Engineer: The target is a DUF1491 family protein from Rhodobacterales: MTRLVTEFWVHAYIKRLELQNISAYVIAHGDNTAGAVLVKVATLDGQARLMHRSYDLQNGDLSWNELSSGIESDVDALIAKQRSFDPDLWVIEVESSSGKHLLGKD

The starting binder is a nanobody: ELQLVESGGGLVQAGGSLTVSCAASGRAISTFAMAWSRQAPGKERELVAGISVSGNTLYADTVKGRFTISRDNAKNTLYLQMNSLKPEDTAMYYCAASSGFLTDNLSEYKYWGQGTQVTVSG

Computed backbone of the complex, before any changes:
Amino acid sequence: MTRLVTEFWVHAYIKRLELQNISAYVIAHGDNTAGAVLVKVATLDGQARLMHRSYDLQNGDLSWNELSSGIESDVDALIAKQRSFDPDLWVIEVESSSGKHLLGKD
Amino acid sequence: ELQLVESGGGLVQAGGSLTVSCAASGRAISTFAMAWSRQAPGKERELVAGISVSGNTLYADTVKGRFTISRDNAKNTLYLQMNSLKPEDTAMYYCAASSGFLTDNLSEYKYWGQGTQVTVSG
Repeated sequence: MTRLVTEFWVHAYIKRLELQNISAYVIAHGDNTAGAVLVKVATLDGQARLMHRSYDLQNGDLSWNELSSGIESDVDALIAKQRSFDPDLWVIEVESSSGKHLLGKD
Repeated sequence: ELQLVESGGGLVQAGGSLTVSCAASGRAISTFAMAWSRQAPGKERELVAGISVSGNTLYADTVKGRFTISRDNAKNTLYLQMNSLKPEDTAMYYCAASSGFLTDNLSEYKYWGQGTQVTVSG
């Protein structure tokens, strides 16, 4: 299955959000080719969700799953922990009061 | 589909050294974050060491300074060099791969081998 290199996917995703008037930006710049991606969805009320990209074991399809949700500072601490393990990691912040994030399913 | 087969386990005296290997097939390990975990009898499986796509490493505190994770992308093989072995290192050792990112959360590792037994006698 052909995939976009991570850098292109990230830029395309942010552009899609911009077209929907959803503010987003790169918190951590990871490996351009194969870096893993986390997306923090901040709902601007002190709450956030952290989403990650993984593959379905049965069919190989991409899916986005919630790694954590709750108080934004707790989500930020988890992000810092994951970044300390893997500097190739991309982290994108999406600022969306409605919680709209355009990662499928929502 | 990525398949992982561990080897190199065995019986070793406390204070000794042992290297375990994980041969991969079906897909290149160069695109995965890779890890070693272990499970001792009656205990939960725990992360031992991990290595990111770019070569960054993560170690459990209990093995830090004694164990070294490495991989050879050309041979599609992951290694764990274990030095200064202790009886508490006795466990089944499993190779794992994440389709996402390097993490200490074992539920994020979707590909697993069948394990190789390491037994450390005093």

What does the site look like?

Analyst: The target offers strand residues including L38, H52 and Y55, a helix bearing K81, Q82 and F85, and loop residues such as L57 and D86 through L89. Numbering runs sequentially along each chain, without an antibody scheme. All structures and binding effects here are computed, not measured.

Engineer: Each variant is compared with the parent sequence, the best binder so far. What does the swap S99A in CDR3 do?

Analyst: The starting nanobody has no reliable placement on the target, so S99's partners are unknown. Predicted binding is about the same, and the placement stays uncertain.

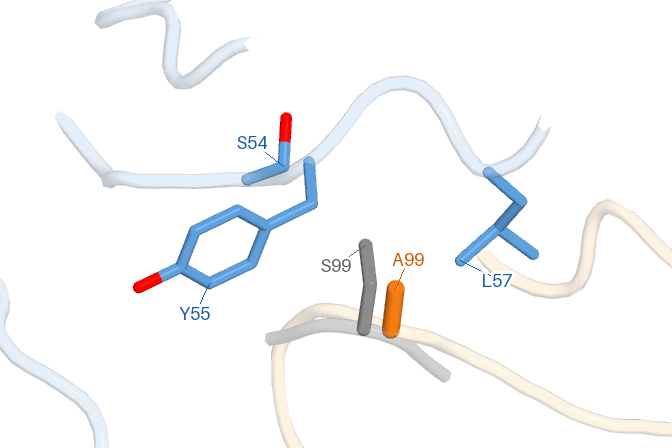
Binder swap S99A is shown with target S54, Y55 and L57, with the old side chain gray, the new one orange and target residues blue. Only one of the repeated predictions is pictured each time, with dashes for its possible hydrogen bonds; the text counts only contacts that most of the models share.

Engineer: And reversing a CDR3 charge with K110D?

Analyst: K110 has no assignable contacts either. The variant is predicted to bind worse, with no dependable structure to explain why.

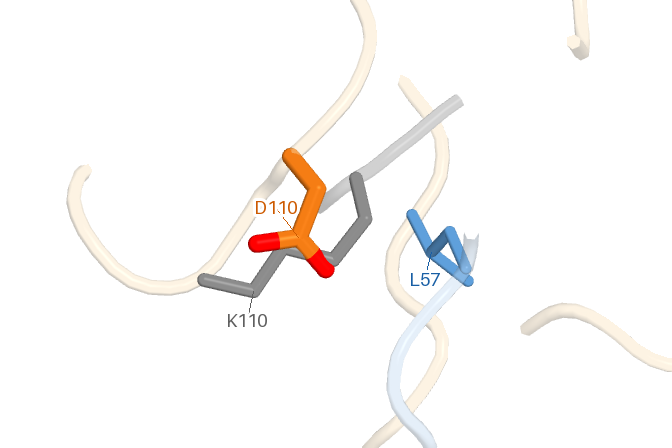
Binder swap K110D is shown with target L57.

Engineer: What about D104L in the same loop?

Analyst: This replaces an acid, its partners unknown, with a hydrophobic side chain. Predicted binding is worse, and the complex remains too uncertain to interpret.

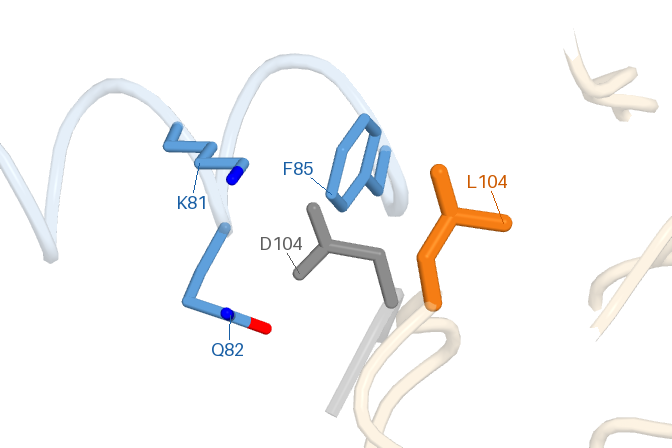
Binder swap D104L is shown with target K81, Q82 and F85.

Engineer: Suppose N56H in CDR2 comes together with S99N.

Analyst: Neither old residue can be located against the target. The pair leaves predicted binding essentially unchanged and the pose unresolved.

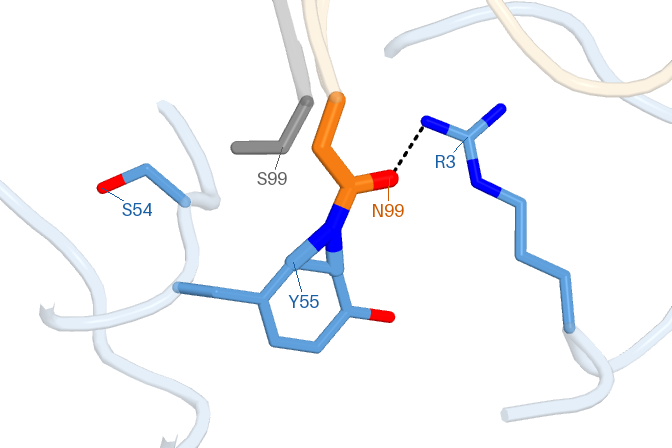
Binder swap S99N is shown with target R3, S54 and Y55.

Engineer: How does T103L fare?

Analyst: It removes a CDR3 hydroxyl whose surroundings are unclear. The nanobody is predicted to bind worse, again without a trustworthy pose, so the start remains the parent sequence.

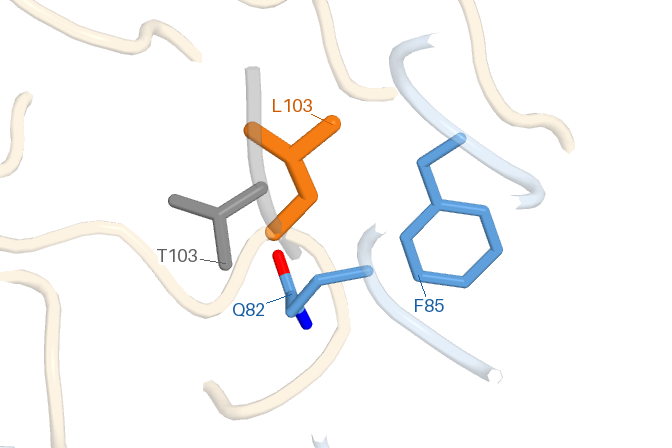
Binder swap T103L is shown with target Q82 and F85.

Engineer: What about E108V with Y111F?

Analyst: Both lie in CDR3, without known partners. This variant is predicted to bind far better and becomes the parent sequence. The nanobody now has a defined placement, with V108 against target H52 and F111 against target Y55. Shedding a charge and a hydroxyl may make this face easier to bury against those rings, though the pair alone cannot tell us which swap matters.

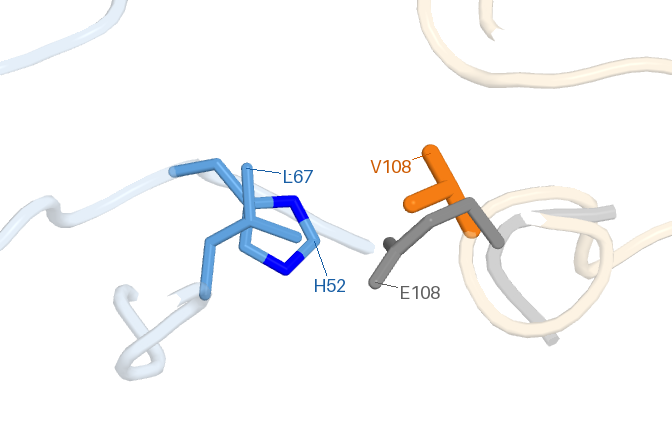
Binder swap E108V is shown with target H52 and L67.

Engineer: From there, what do V53I and F101G do together?

Analyst: V53 in CDR2 has no consistent partner, while F101 in CDR3 rests against target L38, L67, Q82 and L89. Predicted binding holds level, so neither swap is kept. I53 meets target A34 and hydrogen-bonds through its backbone to target D88, while G101 only grazes target A36 and D86. Binder N56 gains a hydrogen bond to the backbone of target F85. These gains may offset the lost ring, or the ring may contribute little overall.

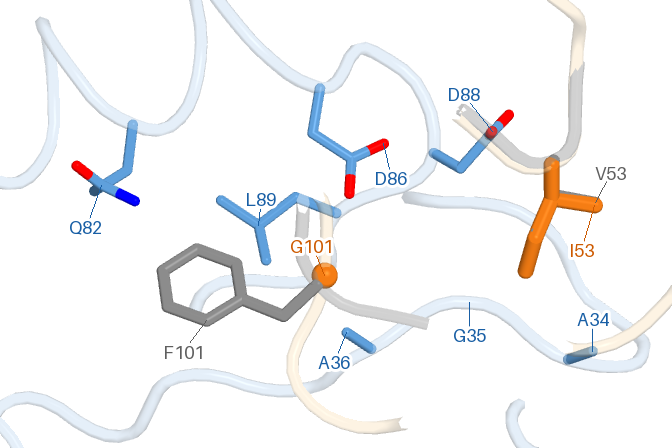
Binder swaps F101G and V53I are shown with target A34, A36, Q82, D86, D88 and L89.

Engineer: And N56E?

Analyst: N56 lies against target P87. The variant is predicted to bind far worse, and its placement becomes unreliable. Target P87 sits between D86 and D88, so repulsion of the added acid is a likely cause.

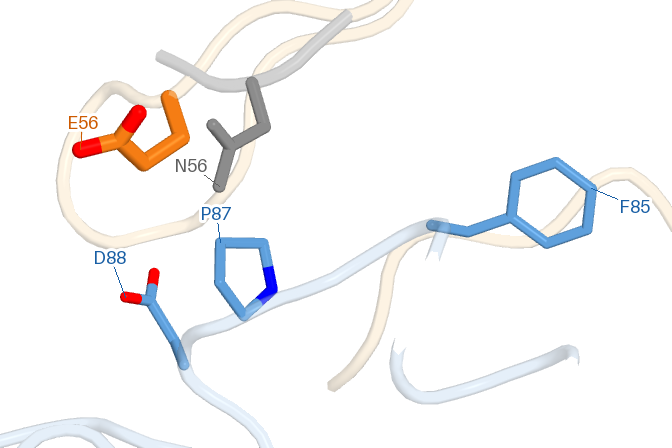
Binder swap N56E is shown with target F85, P87 and D88.

Engineer: What happens with F101L?

Analyst: The parent's ring still touches target L38, L67, Q82 and L89. With leucine the nanobody is predicted to bind far better, and the swap carries forward. L101 nestles against target L38 and H52. Binder N56 gains a hydrogen bond to target D86, and the backbone of binder L102 gains one to target Q82. The smaller, more flexible side chain probably keeps hydrophobic contact while letting nearby polar groups settle into place.

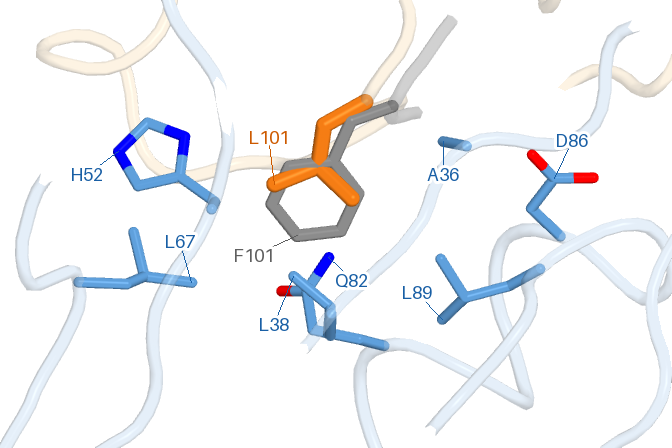
Binder swap F101L is shown with target L38, H52, L67, Q82, D86 and L89.

Engineer: How does S99A behave in this parent sequence?

Analyst: Here S99 hydrogen-bonds to the backbone of target R53 and touches target Y55. The alanine variant is predicted to bind better and becomes the parent sequence. A99 retains the contact with target Y55, so perhaps the hydrogen bond does not repay the cost of burying a hydroxyl. The same swap is neutral in the starting nanobody, which suggests it needs a seated loop to matter.

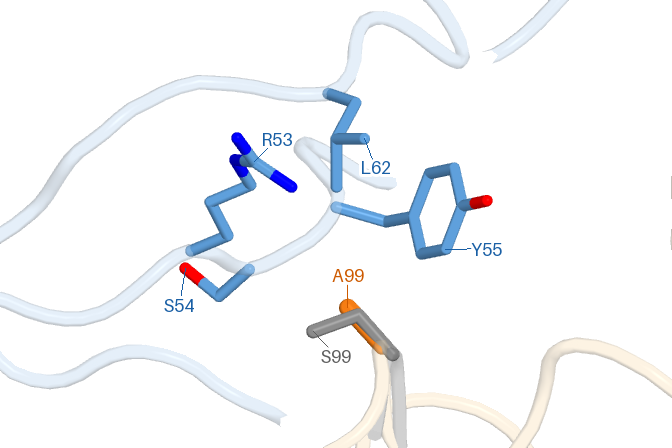
Binder swap S99A is shown with target R53, S54, Y55 and L62.

Engineer: What about L101V?

Analyst: L101 leans on target L38. Predicted binding is far worse. Valine only brushes target A36, L38 and Q82, and binder F32 and A99 both lose contact with target Y55. It seems too short to take leucine's place, and the disturbance may spread across the interface.

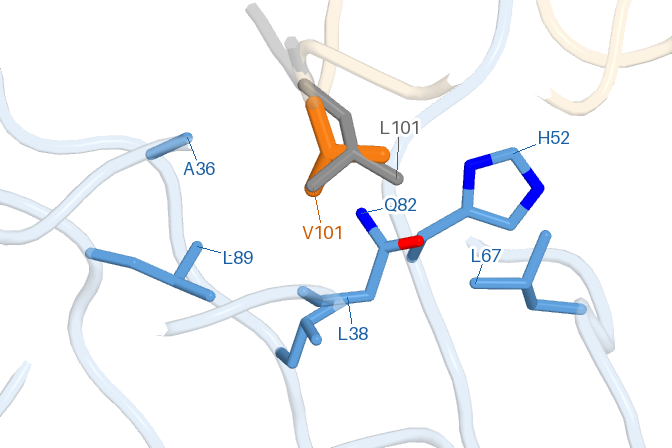
Binder swap L101V is shown with target A36, L38, H52, L67, Q82 and L89.

Engineer: And two aromatics at once, S54Y and K110F?

Analyst: Binder S54, in CDR2, hydrogen-bonds to target D88, and K110 lies along target L57. The pair is predicted to bind worse. Y54 touches target D31, A34 and D88, hydrogen-bonding to D31 and the A34 backbone, while F110 meets target Y55 and L57. Losing the bond to target D88 may outweigh the added contacts, but neither swap is isolated.

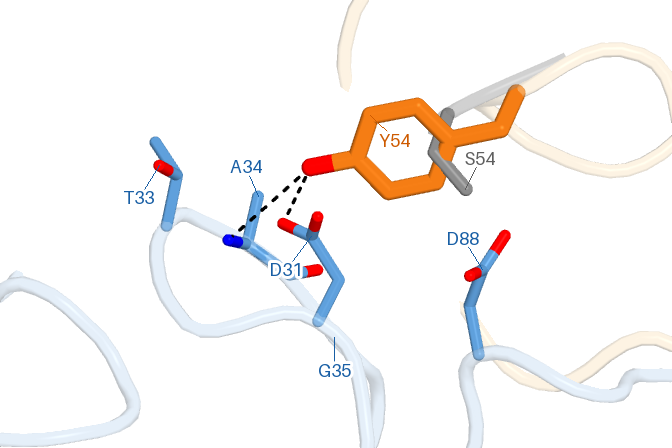
Binder swap S54Y is shown with target D31, T33, A34, G35 and D88.

Engineer: What does K110D do in the current background?

Analyst: The lysine's partner is target L57. This time predicted binding is about the same, and the parent sequence stands. D110 contacts target S54 and Y55 and hydrogen-bonds to the latter's backbone. A positive charge appears dispensable here, though the swap is unfavorable in the starting nanobody.

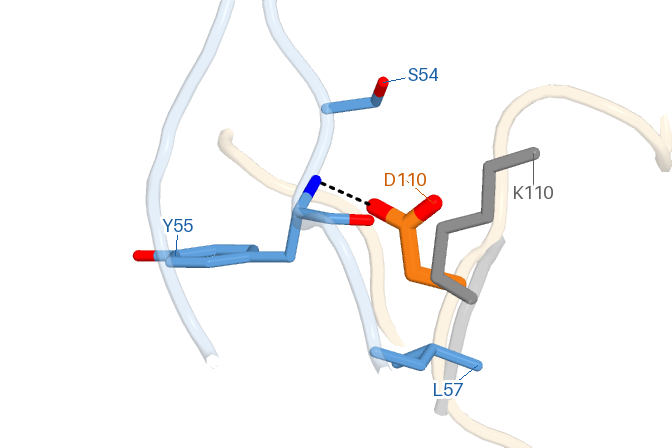
Binder swap K110D is shown with target S54, Y55 and L57.

Engineer: How about L101D?

Analyst: That replaces the leucine against target L38 with an acid of similar shape. The variant is predicted to bind far worse and can no longer be placed reliably. Burying a charge beside a hydrophobic residue is probably too costly.

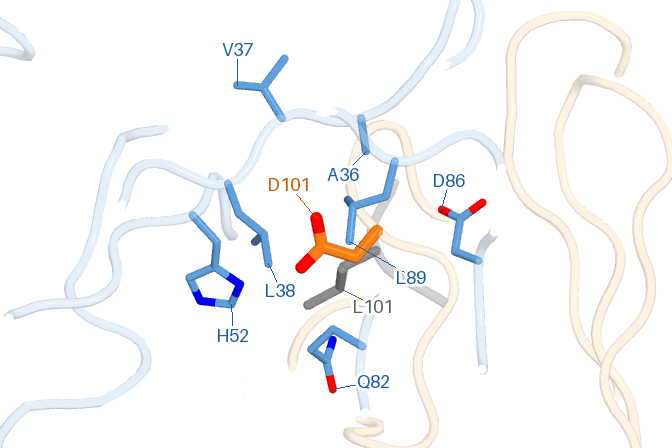
Binder swap L101D is shown with target A36, L38, H52, Q82, D86 and L89.

Engineer: And next door, L102K?

Analyst: L102 rests against target D86, and its backbone hydrogen-bonds to target Q82. The lysine version is predicted to bind worse. It still touches target D86 but bonds to the backbone of target F85 instead of to Q82. No salt bridge appears despite the nearby acid, so the charge may bring little to compensate for the lost bond.

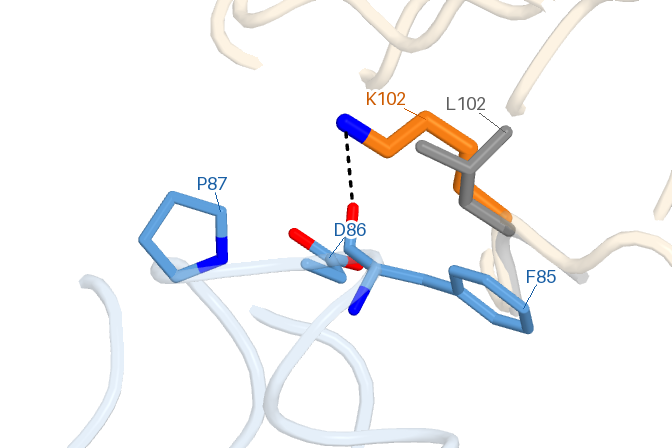
Binder swap L102K is shown with target F85, D86 and P87.

Engineer: What if F111Y restores the original tyrosine?

Analyst: F111 sits against target Y55. Predicted binding hardly moves, so phenylalanine stays. Y111 touches target Y55 and L57, while binder R27 picks up target Y55 and binder A99 picks up target S54. Either ring seems to serve, which points to E108V as the main source of the earlier paired gain, although the background has since changed.

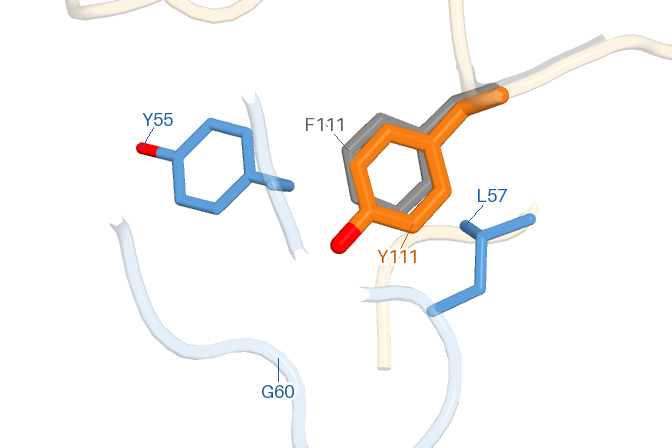
Binder swap F111Y is shown with target Y55, L57 and G60.

Engineer: What about N105T in CDR3?

Analyst: N105 makes only glancing contact with target L67. The variant is predicted to bind about as well and is not kept. Threonine finds no lasting partner, suggesting a peripheral position.

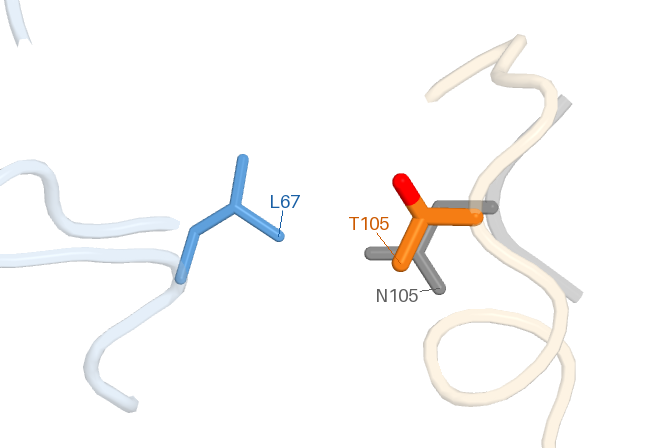
Binder swap N105T is shown with target L67.

Engineer: How does L102Y fare?

Analyst: The leucine has its contact with target D86 and its backbone bond to target Q82. With tyrosine, predicted binding is far worse. The ring lies against target F85 and D86, and binder R27 gains contact with target Y55. However, the backbone bond disappears, as does the bond from binder N56 to target D86. The bulkier ring probably displaces this polar network.

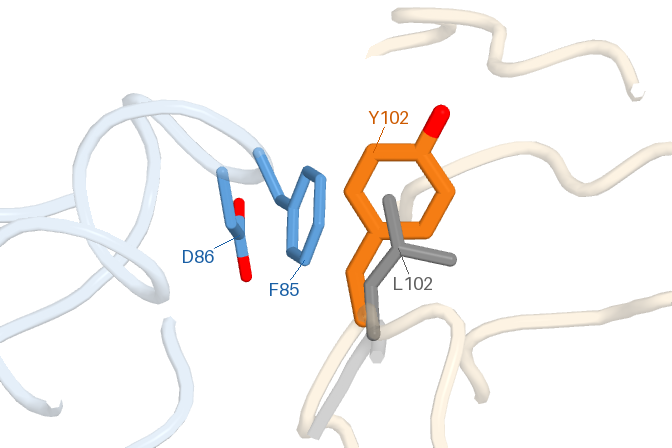
Binder swap L102Y is shown with target F85 and D86.

Engineer: And K110I?

Analyst: K110 again starts beside target L57. Predicted binding is comparable, leaving the parent sequence in place. I110 meets target Y55, while binder A99 and L101 add contacts with target S54 and H52, respectively. With an acid and a hydrophobic residue both tolerated, this position appears permissive in this background.

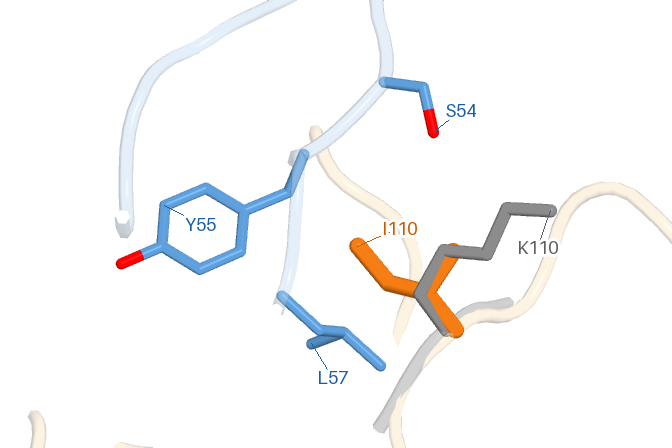
Binder swap K110I is shown with target S54, Y55 and L57.

Engineer: Which design comes out best overall?

Analyst: The one carrying S99A, F101L, E108V and Y111F. It is predicted to bind far better than the start, with a confidently modelled interface. Its sequence is: ELQLVESGGGLVQAGGSLTVSCAASGRAISTFAMAWSRQAPGKERELVAGISVSGNTLYADTVKGRFTISRDNAKNTLYLQMNSLKPEDTAMYYCAASAGLLTDNLSVYKFWGQGTQVTVSG

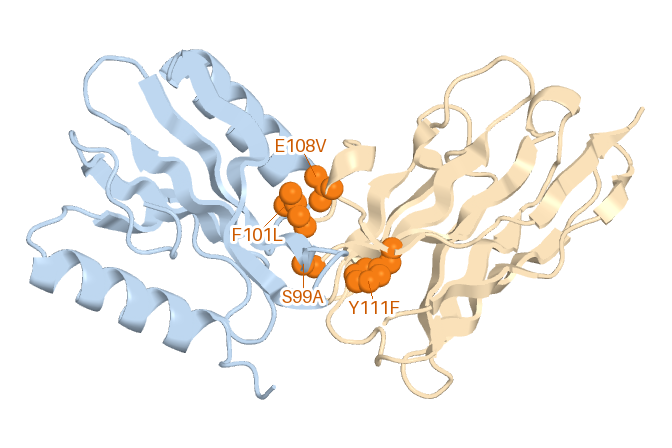
The final complex is shown with the target pale blue, the binder pale orange and the side chains that differ from the start as orange spheres.

Engineer: So what does this target want from a binder?

Analyst: The predictions favor well-fitted nonpolar side chains against the target's strands: leucine at binder position 101 against target L38, and probably valine at 108 against target H52. Target Y55 is surrounded by binder F32, a small alanine at 99 and either phenylalanine or tyrosine at 111, with a hydrogen bond from binder R27.

Along the target's helix and acidic loop, they favor a polar network. Binder N56 hydrogen-bonds to target D86 and D88, binder S54 to target D88, and binder T103 and the L102 backbone to target Q82. Binder D104 forms a salt bridge with target K81 and joins binder L58 against target F85.

In this interface, binder positions 105 and 110 appear to allow some variety. The predictions argue against an acid at 56 or 101, shortening L101 to valine, and lysine or tyrosine at 102. Leucine at 103 or 104 is also disfavored, at least in the starting nanobody. Overall, they favor side chains that fit while preserving the surrounding hydrogen bonds over ones that simply touch more of the target.